The target was a DUF2249 domain-containing protein from unclassified Gammaproteobacteria, possibly a single domain of it.

Target sequence: MRAKEITLDACDLEPPEPYELATAALKNLQPGEYVRLLIPRQPRILYPWLAEHSFMATTRRINDELFEIFIWAGHDTDTGSEINHMLK

Starting minibinder sequence: GPEDLMTFFVYFVLYGDDDELKWAVETLRRLIRKYGMSLSELRELFLETVRKRKLSPEQVRRVVRVFEEGVEEISQ

Structure prediction before any mutation:
């Protein structure tokens, strides 16, 4: 995988801190980068924000208390293709 | 930023479940604590955030009610 991961571990954080962390990282996102957000519950209210700001996301549920959200810029189709391939 | 946090306040109130609604007030506390916002500045940011959205009258009443209750709770 050539895309660079920015790992955000929010498992010990409580809202709104995970959302603040994620949005800050995404506003600085560079071509070829993506965010991997680790969080203990599905961040349902994040998805409208992502859509508003033209980010794409794929969510993987690891277990009842751990979710992975992979987030990339919608126009960065190469990064998106790499993520989708990795998650097959 | 503070604009994004206030957006999440609105989203918690409108789209969150009962567990997530409790995080709405924590979002207001975060805005005050981290960004040093006065209650006056918080209200201005709230009104601007609501104005940018196409909310029904019922949705506006709900977010205003929760905001005012949250400010009251913070002010005690």
């Amino acid at each position: 995988m050539r895309a660079k991961e920015i790992t955000l571990d929010a498992c010990d954080l409580e809202p709104p801190e995970p959302y603040e962390l994620a949005t800050a990282a995404l506003k600085n996102l560079q071509p070829g980068e993506y965010v991997r957000l680790l969080i203990p519950r599905q961040p349902r209210i994040l998805y409208p924000w992502l859509a508003e700001h033209s980010f794409m996301a794929t969510t993987r549920r690891i277990n009842d208390e751990l979710f992975e959200i992979f987030i990339w810029a919608g126009h960065d189709t190469d990064t998106g293709s790499e993520i989708n391939h990795m998650l097959k | 930023g503070p604009e994004d946090l206030m957006t999440f306040f609105v989203y918690f109130v409108l789209y969150g479940d009962d567990d997530e609604l409790k995080w709405a007030v924590e979002t207001l506390r975060r805005l005050i604590r981290k960004y040093g916002m006065s209650l006056s500045e918080l209200r201005e940011l709230f009104l601007e955030t609501v104005r940018k959205r196409k909310l029904s009258p019922e949705q506006v009443r709900r977010v205003v009610r929760v905001f005012e209750e949250g400010v009251e709770e913070i002010s005690q």

All structures and binding outcomes described here were computed rather than measured.

## Candidate 1: p.Glu20Asn

The verdict on p.Glu20Asn was essentially unchanged predicted binding. Binder Glu20, in helix 2, had formed a salt bridge with target Arg44, whereas asparagine found no stable partner. Binder Phe12 gained packing against target Pro15, which may have offset the loss. The substitution was not kept.

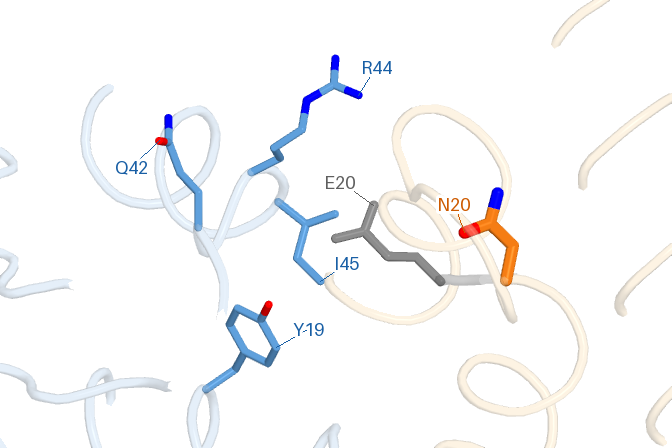
Binder p.Glu20Asn, with the old side chain gray, the new one orange, and target Tyr19, Gln42, Arg44 and Ile45 blue. These views use one predicted model apiece and draw its polar contacts as dashes; the text counts only contacts that most of the models share.

## Candidate 2: p.Asp17Ile

Variant p.Asp17Ile had lower predicted affinity than the parent sequence. The binder's loop aspartate had paired with target Arg44, which the uncharged isoleucine only grazed. Binder Phe8 also left target Thr23, Leu46 and Trp49 for Pro16, and binder Asp4 gained a backbone hydrogen bond with target Tyr19. The salt bridge may therefore have helped position helix 1.

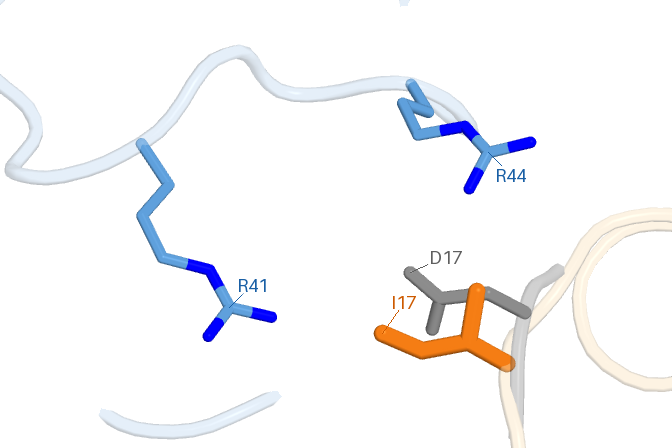
Binder p.Asp17Ile with target Arg41 and Arg44.

## Candidate 3: p.Tyr11Met

With p.Tyr11Met in place, the target was predicted to be engaged better than by the parent sequence. In binder helix 1, methionine preserved tyrosine's packing against target Ile45 and Pro48 but gave up the Trp49 contact and the hydrogen bond to Glu52. Binder Trp23 also lost target Glu14. These losses did not explain the gain, though a flexible nonpolar chain may have fitted the patch more comfortably. The substitution entered the parent sequence.

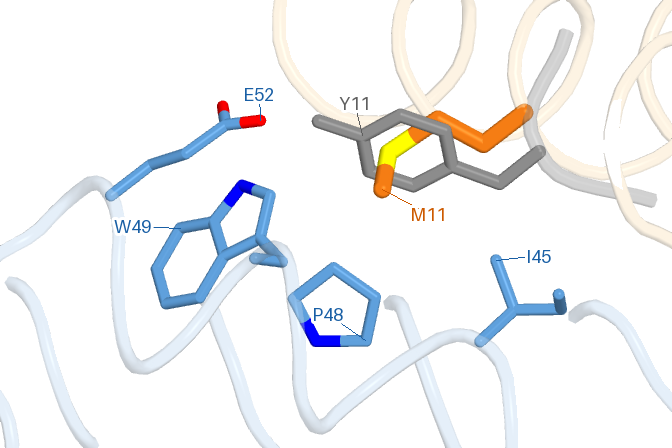
Binder p.Tyr11Met with target Ile45, Pro48, Trp49 and Glu52.

## Candidate 4: p.Thr27Met

For p.Thr27Met, the computed verdict was reduced binding. Both side chains rested against target Pro16 from binder helix 2, but binder Lys34 stopped packing against target Glu20. The longer methionine perhaps nudged the helix out of position.

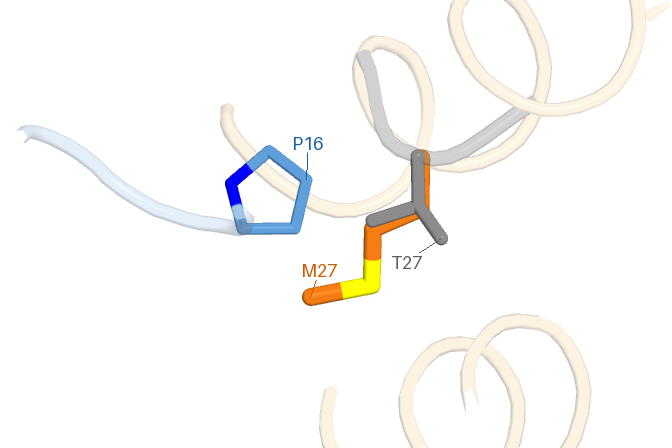
Binder p.Thr27Met with target Pro16.

## Candidate 5: p.Glu20Val

The modelled affinity of p.Glu20Val was lower than that of the parent sequence. Binder Glu20 had lain against target Arg44 and Ile45 and formed a salt bridge with the arginine. Valine maintained none of this, and a backbone hydrogen bond between binder Tyr15 and target Arg44 disappeared. Since asparagine had been tolerated, albeit before p.Tyr11Met, polarity may have mattered more here than charge.

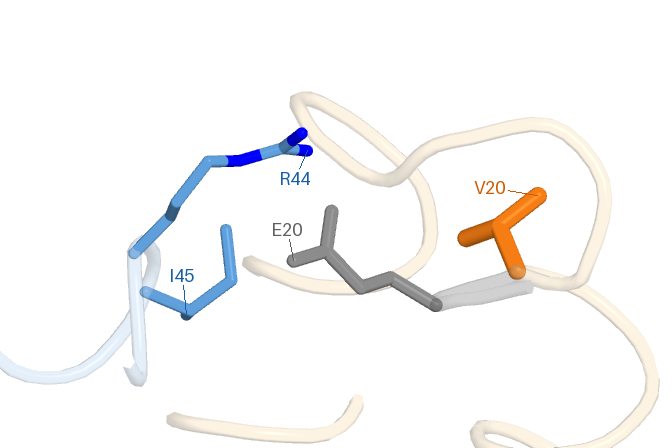
Binder p.Glu20Val with target Arg44 and Ile45.

## Candidate 6: p.Phe12Asn

With p.Phe12Asn, predicted engagement was far worse than with the parent sequence. The ring in binder helix 1 had packed against target Tyr19 and Ile45, while asparagine scarcely reached Ile45. Binder Phe8 again traded target Thr23, Leu46 and Trp49 for Pro16. New contacts from binder Asp4 to target Tyr19 and binder Trp23 to target Glu14 did not compensate, suggesting that this patch needed a large hydrophobic cover.

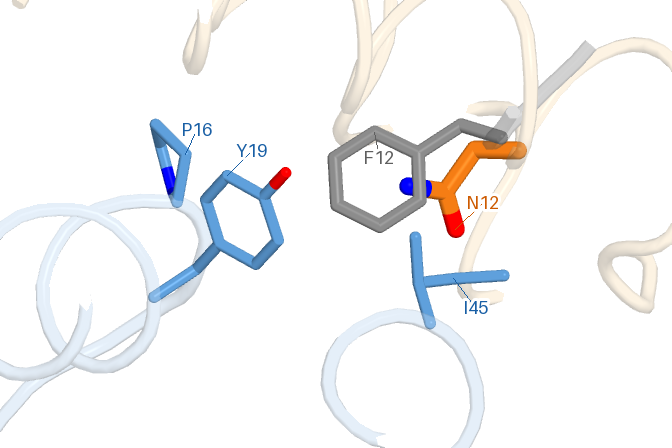
Binder p.Phe12Asn with target Pro16, Tyr19 and Ile45.

## Candidate 7: p.Tyr35Phe

The verdict on p.Tyr35Phe was reduced predicted binding. Tyr35, in binder helix 2, had both packed against target Glu20 and hydrogen-bonded to it, whereas phenylalanine made only glancing contact. Because the residues differ by just a hydroxyl, that group probably held the ring beside the carboxylate.

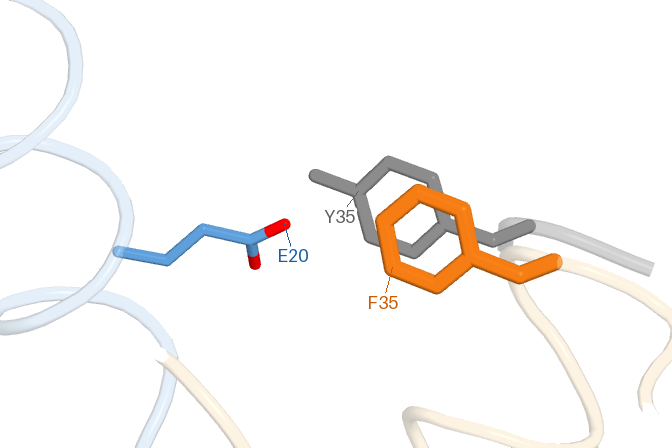
Binder p.Tyr35Phe with target Glu20.

## Candidate 8: p.Phe12Trp

Variant p.Phe12Trp showed higher computed affinity than the parent sequence. Tryptophan retained phenylalanine's contacts with target Tyr19 and Ile45 and extended to Pro15 and Pro16. Proline rings pack well against aromatic faces, so the broader indole plausibly covered this surface more fully. The substitution was carried forward alongside p.Tyr11Met.

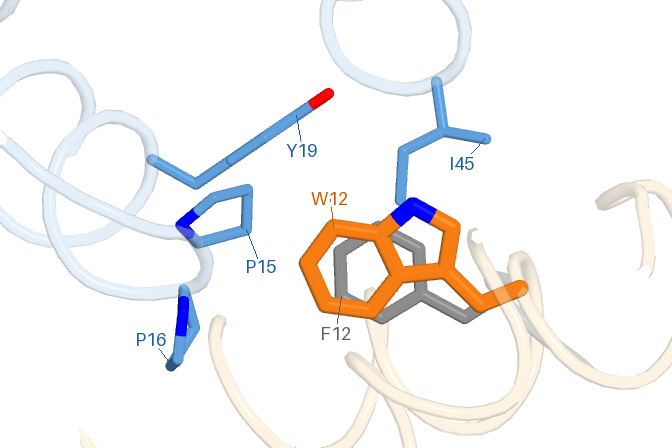
Binder p.Phe12Trp with target Pro15, Pro16, Tyr19 and Ile45.

## Candidate 9: p.Leu5Glu

With p.Leu5Glu in place, the binder was expected to engage the target far worse than the parent sequence did. Leu5, in binder helix 1, had nestled against target Pro16 and Glu20. The variant could not be placed reliably on the target, so its contacts were unknown. Lost hydrophobic packing and repulsion from target Glu20 were possible causes.

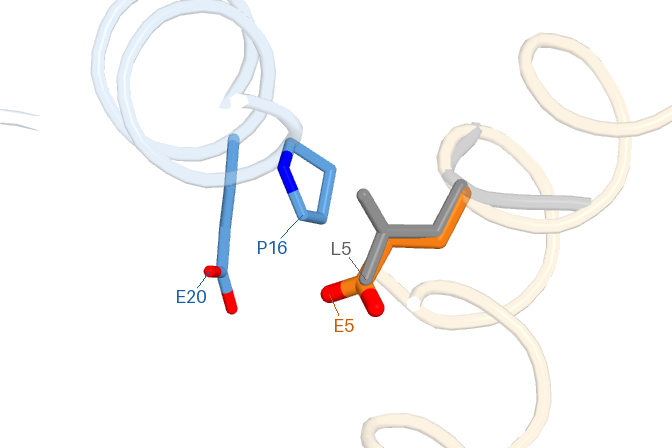
Binder p.Leu5Glu with target Pro16 and Glu20.

## Candidate 10: p.Glu26Lys

The computed verdict on p.Glu26Lys was little change in binding. Glu26, in binder helix 2, had only brushed target Pro15 and Pro16. Lysine formed a salt bridge with target Glu14 and a hydrogen bond to the Pro15 backbone. Polar contacts at an interface's edge compete with water, which may be why these brought no benefit. The parent sequence kept glutamate.

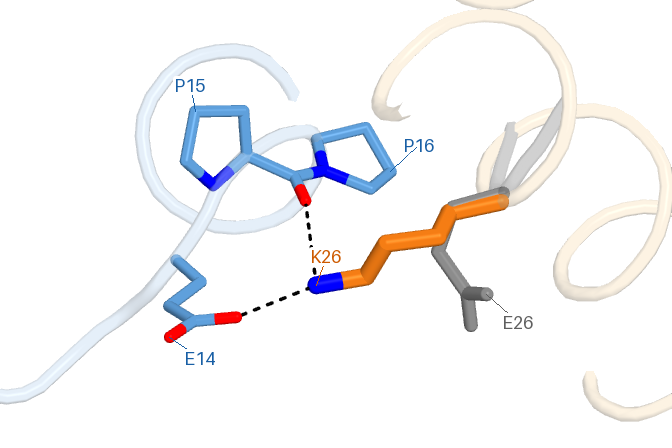
Binder p.Glu26Lys with target Glu14, Pro15 and Pro16.

## Candidate 11: p.Glu26Met

Predicted affinity for p.Glu26Met was similar to that of the parent sequence. Methionine skimmed target Pro15 and Pro16, as glutamate had, along with Glu14, while binder Trp12 lost its packing against target Pro15. With acidic, basic and nonpolar residues faring alike, binder position 26 appeared to contribute little, and it was left unchanged.

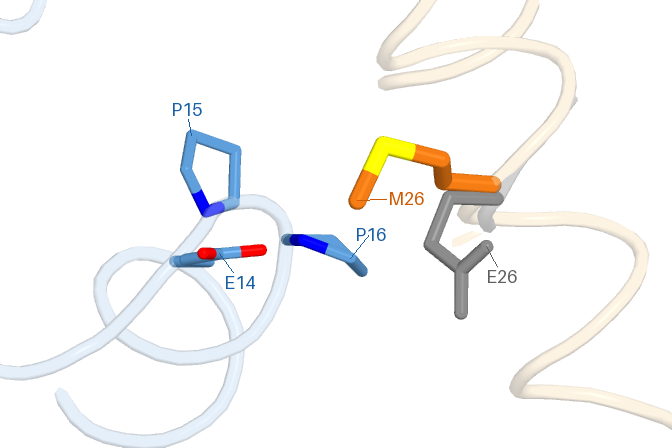
Binder p.Glu26Met with target Glu14, Pro15 and Pro16.

## Candidate 12: p.Leu5His

With p.Leu5His, modelled engagement fell far below that of the parent sequence. Histidine kept leucine's contact with target Glu20 but not with Pro16, and binder Tyr35 no longer packed against target Glu20. Together with the glutamate result, this suggested that binder position 5 needed a nonpolar side chain able to fit against the proline.

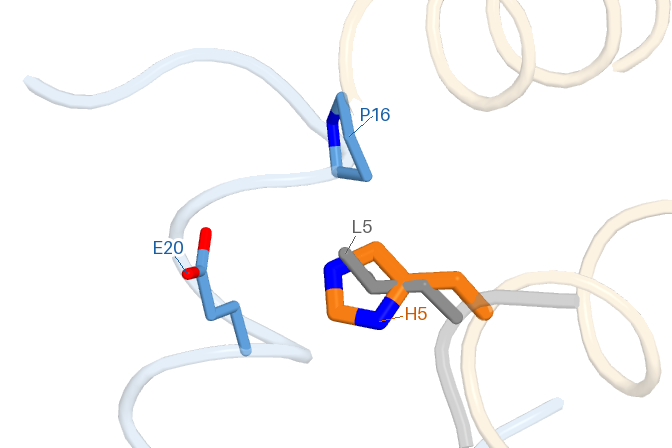
Binder p.Leu5His with target Pro16 and Glu20.

## Candidate 13: p.Thr27Pro

The verdict on p.Thr27Pro was greatly reduced predicted binding. Like threonine, proline contacted target Pro16, but binder Lys34 and Tyr35 both lost packing against target Glu20, while binder Trp23 regained target Glu14. Proline cannot donate a backbone hydrogen bond and probably distorted helix 2. As with methionine, the local contact survived and the losses appeared farther along the helix.

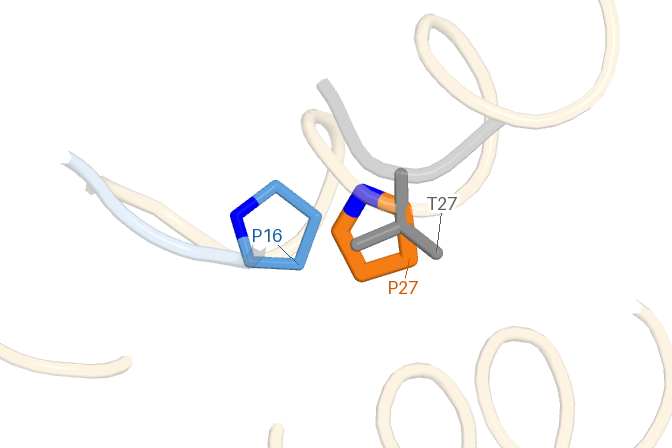
Binder p.Thr27Pro with target Pro16.

## Candidate 14: p.Arg30Tyr

Variant p.Arg30Tyr had higher predicted affinity than the parent sequence. In binder helix 2, tyrosine preserved arginine's packing against target Pro16 and Glu20, without the salt bridge to the latter. Binder Lys34 also lost its packing and salt bridge with that glutamate, while binder Gly1 gained a backbone hydrogen bond to it. A rigid ring against the proline, together with this new bond, may have outweighed the lost charge pairs. The substitution joined the parent sequence.

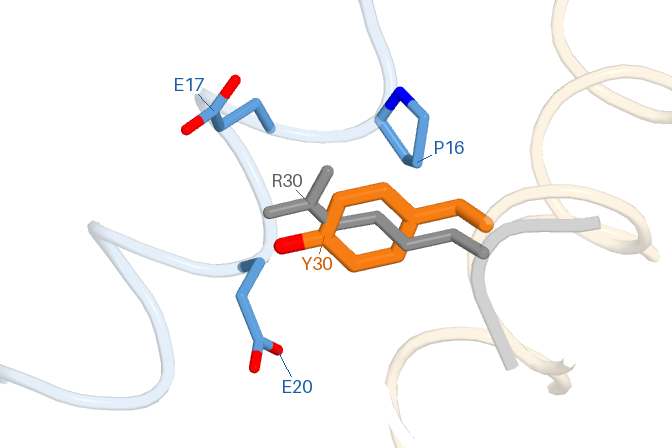
Binder p.Arg30Tyr with target Pro16, Glu17 and Glu20.

## Candidate 15: p.Phe8Tyr

With p.Phe8Tyr in place, predicted engagement was worse than with the parent sequence. The ring in binder helix 1 still met target Tyr19, Ile45, Leu46 and Trp49, but a hydrogen bond replaced its packing against Thr23. Target Glu20 gained a hydrogen bond from binder Tyr30 and a salt bridge from binder Lys34. The contacts alone did not explain the decline, though burying a hydroxyl in this largely nonpolar pocket may have been costly.

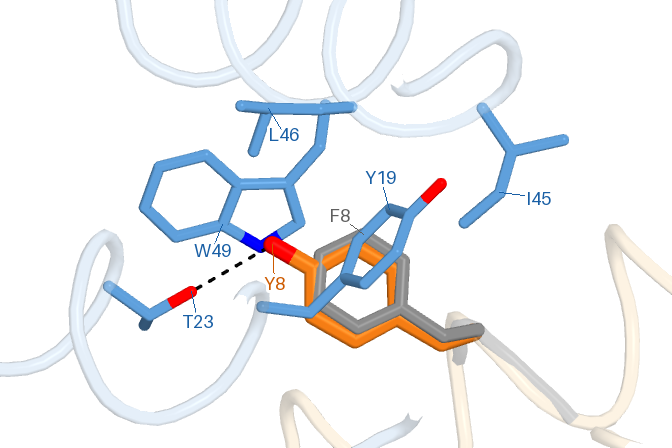
Binder p.Phe8Tyr with target Tyr19, Thr23, Ile45, Leu46 and Trp49.

## Candidate 16: p.Phe8Met

For p.Phe8Met, the modelled verdict was roughly unchanged binding. Methionine retained phenylalanine's contacts with target Tyr19, Ile45 and Trp49 but missed Thr23 and Leu46, and binder Leu5 lost target Pro16. Set beside the tyrosine result, this suggested that the pocket favored nonpolar character more than a ring as such. Phenylalanine was retained.

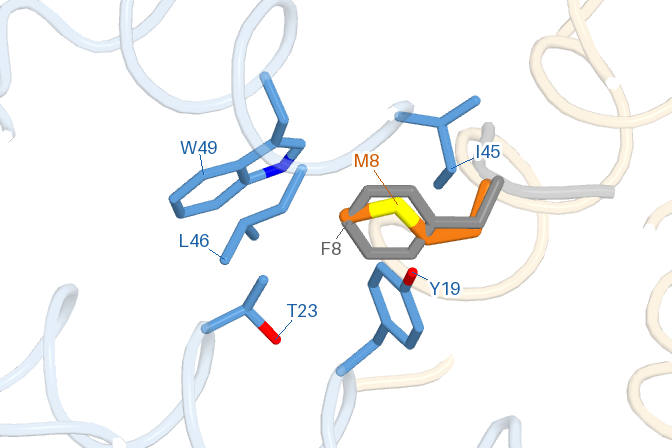
Binder p.Phe8Met with target Tyr19, Thr23, Ile45, Leu46 and Trp49.

## Candidate 17: p.Arg53Lys

The computed affinity of p.Arg53Lys was similar to that of the parent sequence. Arg53, in a binder loop, had formed a salt bridge with target Glu52, whereas lysine made no lasting contact despite carrying the same charge. That bridge therefore seemed dispensable. The substitution was not adopted.

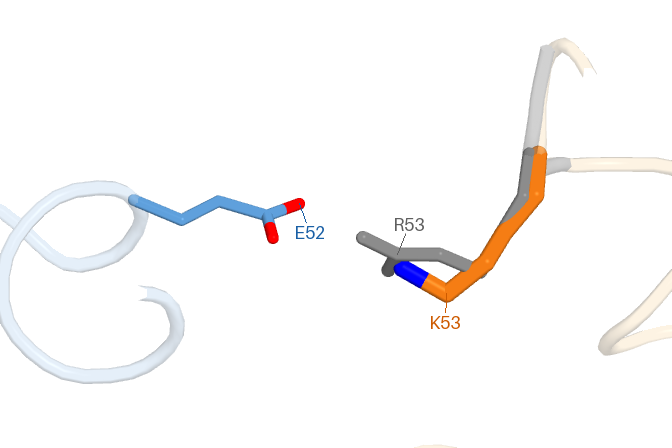
Binder p.Arg53Lys with target Glu52.

## The resulting design and what the predictions favored

The best design combined p.Tyr11Met, p.Phe12Trp and p.Arg30Tyr. It was predicted to bind far better than the starting minibinder, and its interface was modelled with confidence.

Final sequence: GPEDLMTFFVMWVLYGDDDELKWAVETLRYLIRKYGMSLSELRELFLETVRKRKLSPEQVRRVVRVFEEGVEEISQ

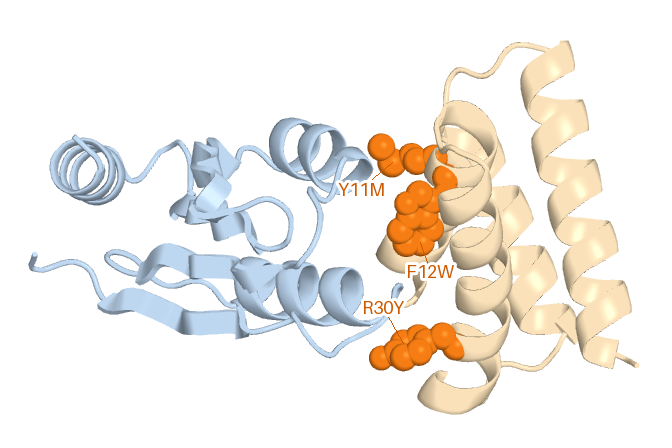
The final complex, with the target pale blue, the binder pale orange and the side chains that differ from the start as orange spheres.

The predictions favored a hydrophobic face on binder helix 1: leucine at position 5 against target Pro16, phenylalanine or methionine at 8 among target Tyr19, Ile45 and Trp49, methionine at 11 against target Ile45 and Pro48, and tryptophan at 12 spanning target Pro15, Pro16, Tyr19 and Ile45. On binder helix 2, they favored compact Thr27 and aromatic Tyr30 against target Pro16, with the hydroxyl of binder Tyr35 bonded to target Glu20. Near target Arg44, they preferred an acidic residue at binder position 17 and an acidic or neutral polar one at 20. Binder positions 26 and 53 tolerated the changes tried, even when a salt bridge was gained or lost.

The predictions weighed most heavily against polar or charged replacements for binder Leu5, a small polar residue at position 12 and proline at 27. They also argued against branched nonpolar residues at 17 and 20, a long side chain at 27, adding a hydroxyl at 8 and removing the one at 35.